# Shaping a minibinder against UPF0250 protein Tbd_0268

We begin with a 77-residue minibinder that lays a helix across its target's strands, pairs a strand with the target's edge, and rests a loop against a target helix. That target is UPF0250 protein Tbd_0268, from Pseudomonadota. Nothing here has been assayed: every structure and every effect on binding is a computed prediction.

Target sequence: MSEEETLLRFPTDFPIKIMGERRDDFAQVMVELVRRHAPDFRPETVEMRASRSGNYLSVTCVVRATSKAQLDALYREITAHPWVKMAL

Starting design: QDVRYSDLDPENPHYLFKINVETGKVRLANPKDYAPSDLGQPPDEEGYVLPKLNVEGLTEDDVYDLYDFALEELRRD

Predicted starting complex, target first:
Amino acid sequence: MSEEETLLRFPTDFPIKIMGERRDDFAQVMVELVRRHAPDFRPETVEMRASRSGNYLSVTCVVRATSKAQLDALYREITAHPWVKMAL
Amino acid sequence: QDVRYSDLDPENPHYLFKINVETGKVRLANPKDYAPSDLGQPPDEEGYVLPKLNVEGLTEDDVYDLYDFALEELRRD
């Protein structure tokens, strides 16, 4: 196993903010996406907010991340989703 | 230096940029310098965080709406 520097120590609680189109099923679809990569994510802990305009939703998922590869794969799928306009 | 809607290319709608949580200033970031998991990191020592923005199909008003929303969300953390 070669030495590789990482900015994160795993496991860690990692907050992911997903911002996108205001749709009734936006949070459910994002939670399903998150659970595909982190099956232990508890949907009842999700936090949602609407933008001041009401045009966008923010979904915050605090994921128990176990590796950088997991996070990279999760963020890649989130940012590729057509409903997602910004990820933090 | 602030990034403006006129600086964005609609034919390349995916932007990686830094936003300063205290001032609201935005700078473009080179996506080659970052991994996807670099999103969601806390602010750096200058106060910048690293959101990724998709401007496809968005008007100028939509982009500023999203910037304001992002700042509001970052300031709550």

On the binder's helix, Phe69 lies against target Met19, Ala50, Ser51, Tyr56, Leu57 and Ser58. On its strand, Lys52 and Asn54 form backbone hydrogen bonds with target Ala87 and Lys85. Each round builds on the best design so far and is judged against it.

## The helix and its surroundings

Round 1 combines Ser37Asn, Asp65Glu, Glu73Lys and Leu74Val. The original residues touch, respectively, target Leu71 and Asp72, Ser53 and Tyr56, Lys17 and Ser58, and Leu88. The result is a large predicted loss, with no reliable placement of the binder. Putting lysine where glutamate formed a salt bridge with target Lys17 may cause repulsion, but we cannot single it out.

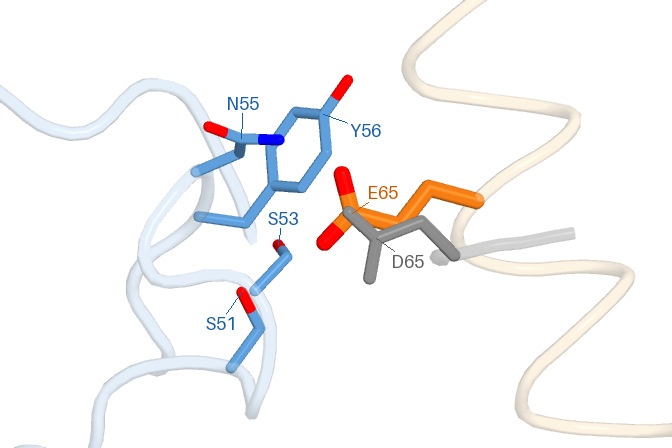
Asp65Glu, overlaid on the earlier design's pose near target Ser53 and Tyr56, with the old side chain gray, the new one orange and target residues blue. Throughout, dashed lines are the polar contacts of just the one model drawn; the text goes by what most predictions agree on, which may be fewer bonds.

Round 2 tries Lys52Val, Asp65Phe, Phe69Trp and Arg76Gln. Beyond the contacts we have met, Lys52 leans on target Thr79 and Arg76 on target Arg49. This variant underperforms in silico. Its pose is uncertain, so crowding by the two larger aromatics is only a guess.

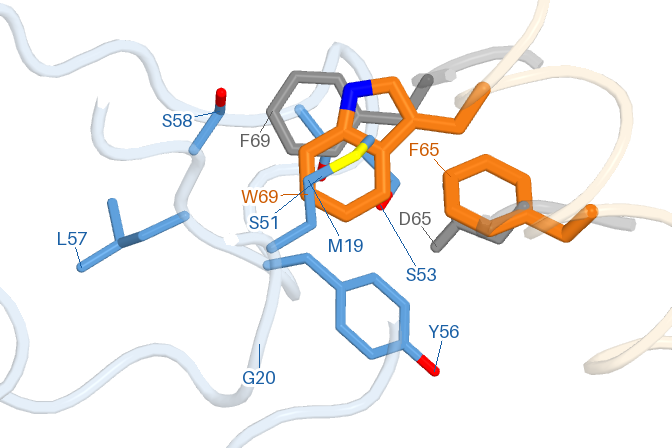
Phe69Trp and Asp65Phe beside target Met19, Ser53 and Tyr56.

Round 3 brings Phe17Met, Leu39Val, Leu66Ile and Glu73Lys. Phe17 has no consistent partner, Leu39 touches target Tyr75, Leu66 meets target Tyr56 and Lys85, and Glu73 has its salt bridge. Predicted affinity is lower, again without a dependable pose. The charge reversal remains an unproven suspect.

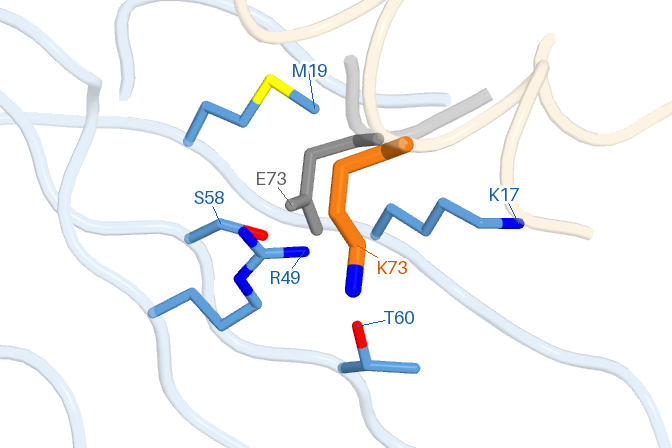
Glu73Lys near target Lys17, Arg49 and Ser58.

Round 4 makes one replacement, Asp62Glu, at a residue that just grazes target Tyr56. It is predicted to weaken binding. No trustworthy pose emerges, and so faint a contact does not explain the loss.

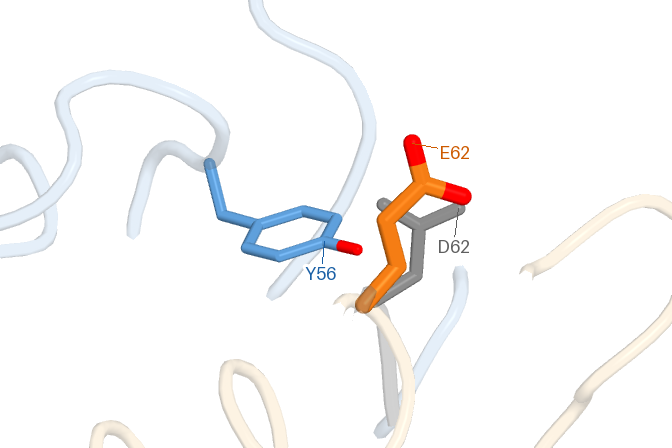
Asp62Glu beside target Tyr56.

## Along the strand, loop and helix

Still working from the start, round 5 combines Pro36Asn, Ser37Tyr, Pro51Lys and Glu73Leu. Pro36 and Ser37 both meet target Asp72, Pro51 rests on target Met86 and Leu88, and Glu73 pairs with target Lys17. The set is predicted to be tolerated, with no clear gain, and is not kept. Binder positions 36 and 37 disengage, while Leu73 lies against target Lys17, Met19, Ser58 and Leu88, and binder Asp38 forms a salt bridge with target Lys68. Gains and losses may cancel.

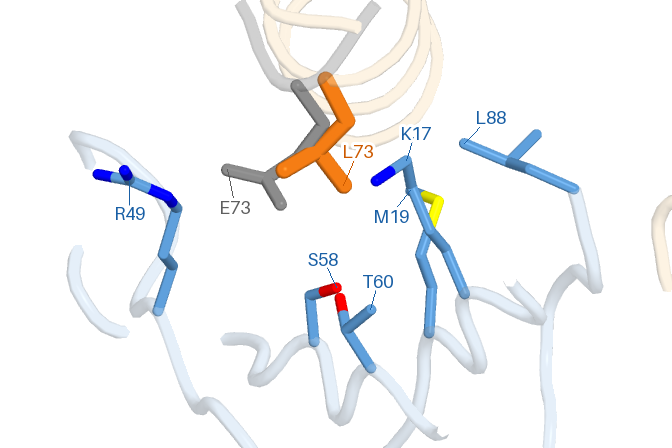
Glu73Leu among target Lys17, Met19, Ser58 and Leu88.

Round 6 is Lys52Ser, where the lysine touches target Thr79 and pairs through its backbone with target Ala87. Here we get a predicted gain. Serine keeps the pairing and adds its own hydrogen bond to the Ala87 backbone; a short hydroxyl side chain probably helps fasten the strands together. Ser52 is carried forward.

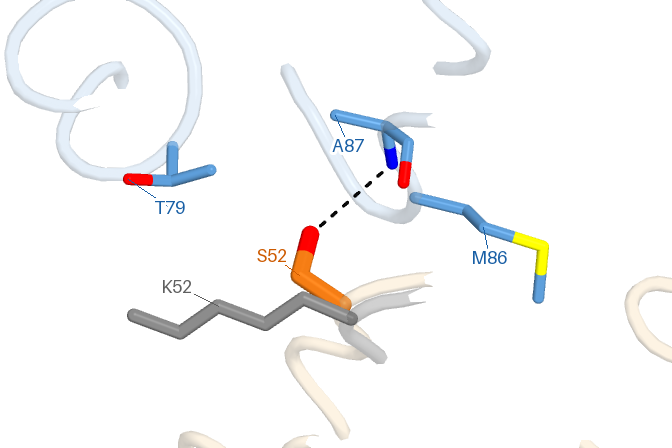
Lys52Ser near target Thr79 and Ala87.

Round 7 introduces Asn54Asp, Glu56Gly, Asp65Tyr and Phe69Trp. Asn54 pairs with target Lys85, which Glu56 brushes; Asp65 now hydrogen-bonds to target Ser53 and Asn55; Phe69 occupies its usual patch. The combination is predicted to be damaging. Tyr65 finds new hydrogen bonds, but Trp69 misses target Ala50, and binder Glu73 loses a salt bridge to target Arg49. The bulkier rings may unseat the helix, though neither is tested alone.

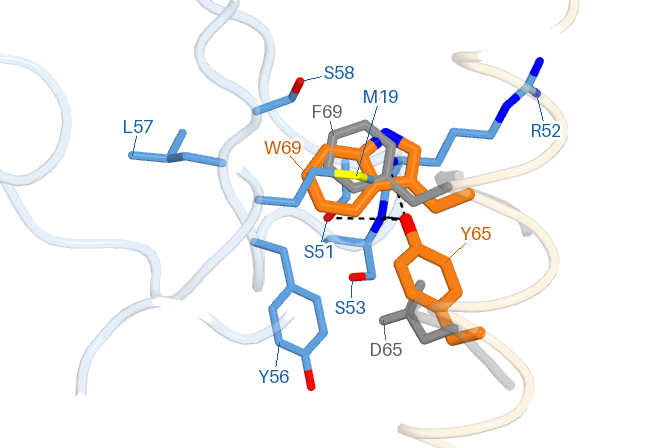
Phe69Trp and Asp65Tyr beside target Met19, Ser51, Arg52, Ser53 and Tyr56.

Round 8 tests Ser37Lys, at a serine that touches target Leu71 and hydrogen-bonds to target Asp72. Predicted affinity falls. Lysine keeps the backbone bond to Asp72 but loses the side-chain one, and lies against target Lys68. The missing hydroxyl and the nearby positive charge could both matter.

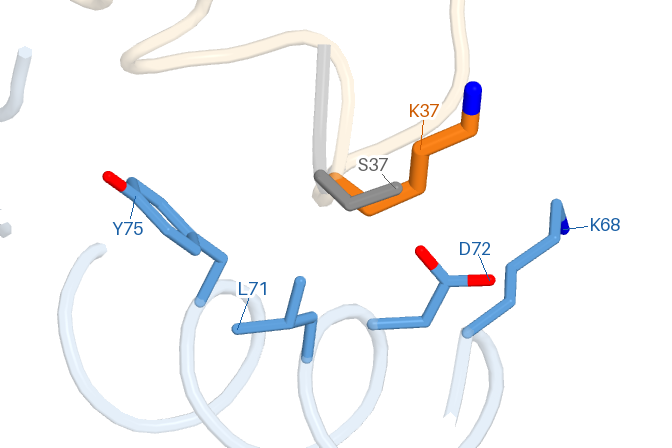
Ser37Lys near target Lys68, Leu71 and Asp72.

In round 9, Pro51Ala changes the strand residue resting on target Met86 and Leu88. It outperforms the best design so far in silico, and Ala51 stays. Alanine only skims target Ala87 and Leu88, so contacts do not explain the gain. Perhaps the strand settles better without proline's constrained backbone.

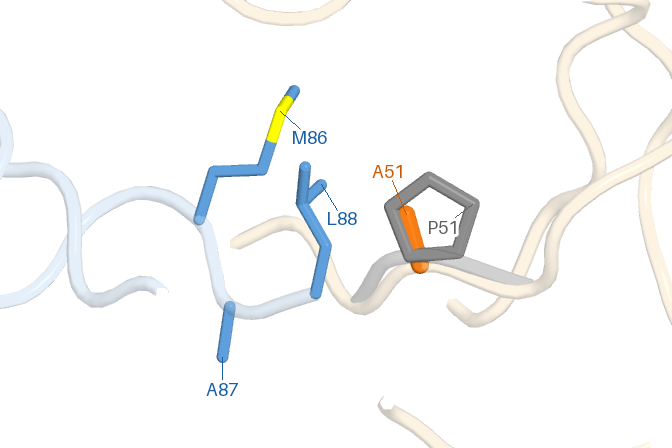
Pro51Ala beside target Met86, Ala87 and Leu88.

## The loop and the hydrophobic patch

Round 10 combines Phe17Ile, Ala35Ser, Pro36Tyr and Ala70Ile. At this stage Phe17 touches target Met86, Ala35 grazes target Lys68 and Asp72, Pro36 meets target Asp72 and Arg76, and Ala70 contacts target Leu88. The set is predicted to strengthen binding, and all four are kept.

Tyr36 spreads over target Met1, Asp72, Tyr75 and Arg76, while Ile70 reaches target Met19, Met86 and Leu88. Ile17 retains its partner, and Ser35 stays peripheral. Binder Ser37 lets go of target Leu71 and Asp72, but the target's N-terminus joins in: its Ser2 forms backbone bonds with binder Pro31 and Tyr34. Broader packing plausibly helps, though no single replacement can take the credit.

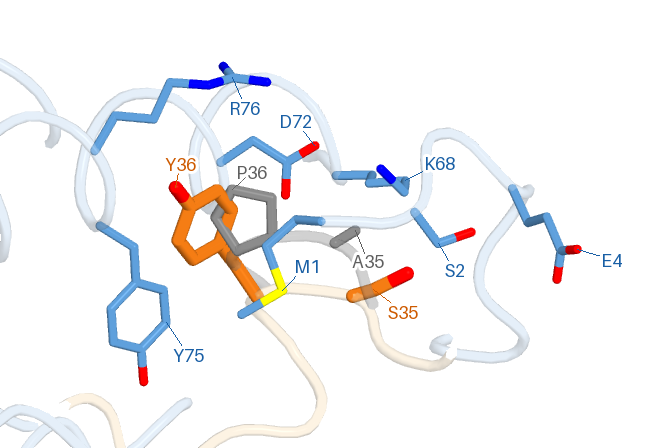
Pro36Tyr and Ala35Ser near target Met1, Ser2, Asp72, Tyr75 and Arg76.

Round 11 tries Ser37Asn, with the serine now sitting against target Phe14. This is a predicted loss. Asparagine contacts target Lys68, Leu71 and Asp72 instead, and the backbone bonds to target Ser2 disappear. Even a modest increase in size may rearrange this loop.

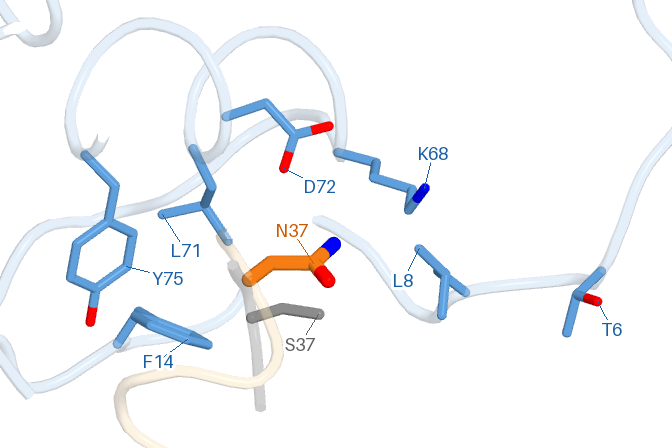
Ser37Asn among target Phe14, Lys68, Leu71 and Asp72.

Round 12, Ile70Val, shortens the side chain covering target Met19, Met86 and Leu88. Predicted affinity is essentially unchanged, and Ile70 stays. Valine reaches the same residues, suggesting that either branched hydrophobic side chain serves.

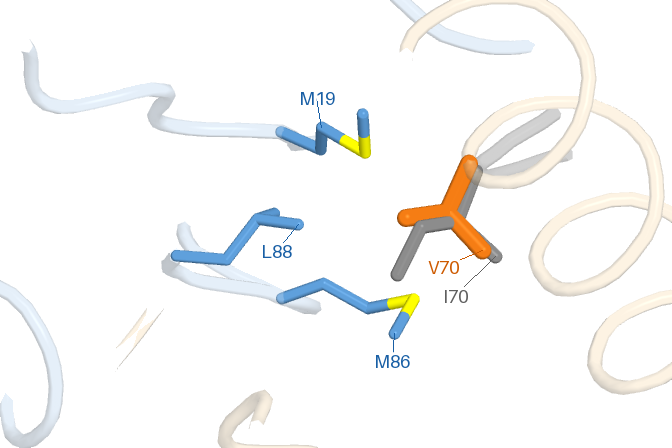
Ile70Val against target Met19, Met86 and Leu88.

## Around target Tyr56 and Phe14

Round 13 makes Asp62Val, at the light contact with target Tyr56. The variant underperforms in silico. Valine sits more firmly on that ring, yet binder Asp65 loses its hydrogen bonds to target Ser53 and Asn55. Since glutamate also fares poorly here, charge alone seems insufficient; aspartate's particular shape may help position the helix.

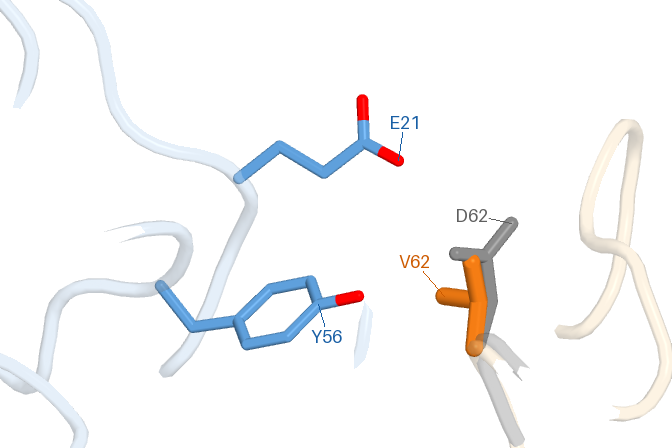
Asp62Val near target Glu21 and Tyr56.

Round 14 tests Phe69Leu, at the ring spanning the patch from target Met19 to Tyr56. It is predicted to weaken binding. Leucine keeps target Met19, Ser51 and Ser58 but gives up Ala50, Tyr56 and Leu57. It is probably too small to cover what the flat ring covers.

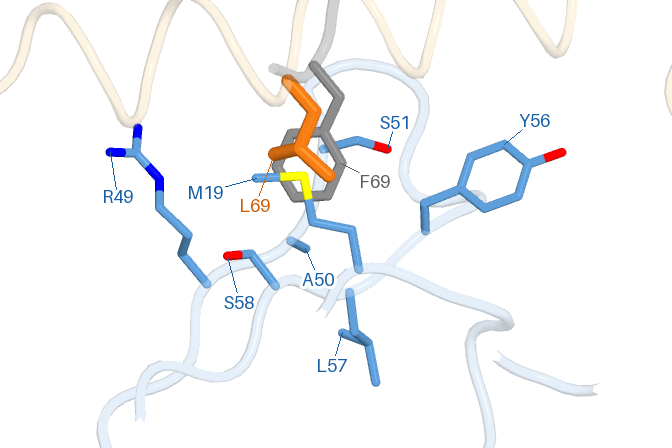
Phe69Leu among target Met19, Ala50, Ser51, Tyr56, Leu57 and Ser58.

Round 15 applies Ser37Tyr to the serine beside target Phe14. The replacement is predicted to be damaging. Tyrosine meets target Leu8, Lys68 and Leu71, while binder Leu16 and Pro31 lose their hold on the target's N-terminus. Bulk may displace the loop; the tolerated set containing Tyr37 in round 5 has different neighbors around it.

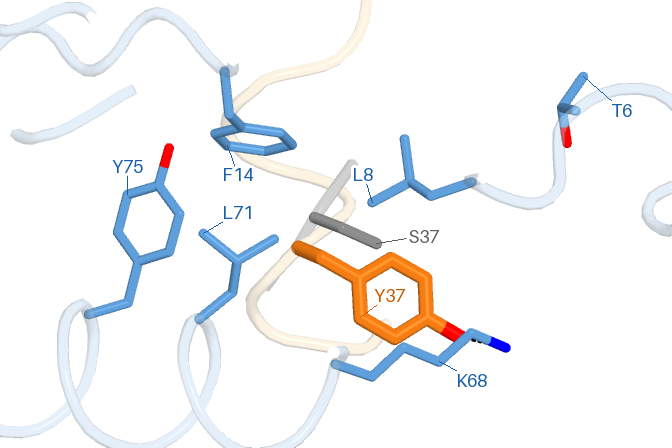
Ser37Tyr near target Leu8, Phe14, Lys68 and Leu71.

Round 16 combines Leu50Val, Leu58Phe, Phe69Trp and Arg76Lys. Leu50 brushes target Leu88, Leu58 touches target Lys85, Phe69 fills its patch, and Arg76 lies against target Arg49. Predicted affinity is lower. Phe58 adds contacts with target Glu21 and Tyr56, and Val50 and Lys76 keep the old partners. However, Trp69 again misses target Ala50, and binder Asp65 loses its hydrogen bonds. Tryptophan may be too large, although it never appears alone.

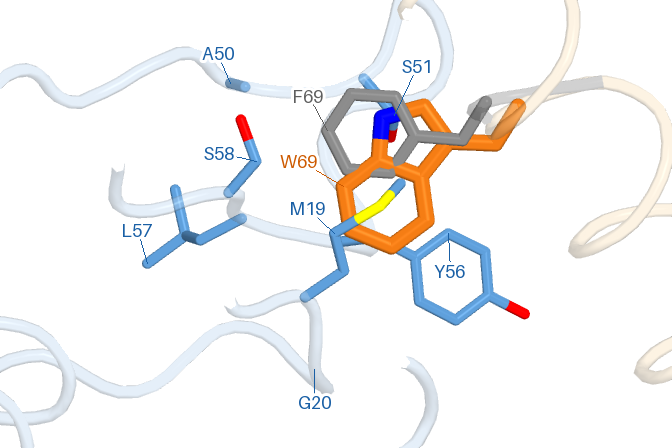
Phe69Trp beside target Met19, Ala50, Ser51 and Tyr56.

## The whole interface

The best design overall comes from round 10 and carries Phe17Ile, Ala35Ser, Pro36Tyr, Pro51Ala, Lys52Ser and Ala70Ile. It far outperforms the start in silico, and its interface is predicted with confidence.

Final design: QDVRYSDLDPENPHYLIKINVETGKVRLANPKDYSYSDLGQPPDEEGYVLASLNVEGLTEDDVYDLYDFILEELRRD

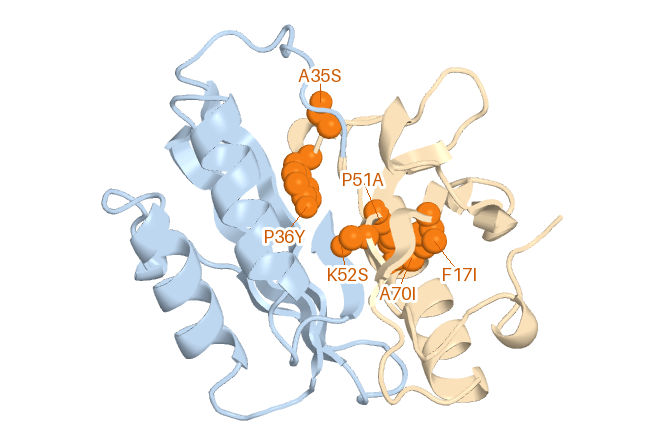
The final complex, with the target pale blue, the binder pale orange and side chains that differ from the start as orange spheres.

So what does this target want? On the binder's helix, the predictions favor phenylalanine at 69, with isoleucine or valine at 70 over target Met19, Met86 and Leu88. Around that core they favor keeping Asp62. The best design also retains Asp65 for hydrogen bonds and Glu73 facing target Lys17 and Arg49, although leucine at 73 is tolerated in one combination.

On the binder's strand, they favor alanine over proline at 51, serine at 52, and backbone pairing from 52 and 54 to target Ala87 and Lys85. In its loop, they favor a small serine at 37 and, as part of a group of replacements, a broad tyrosine at 36.

They argue against larger residues at binder position 37, glutamate or valine at 62, and leucine at 69. With less certainty, because these appear only in combinations, they also disfavor tryptophan at 69, larger side chains at 65, and lysine at 73.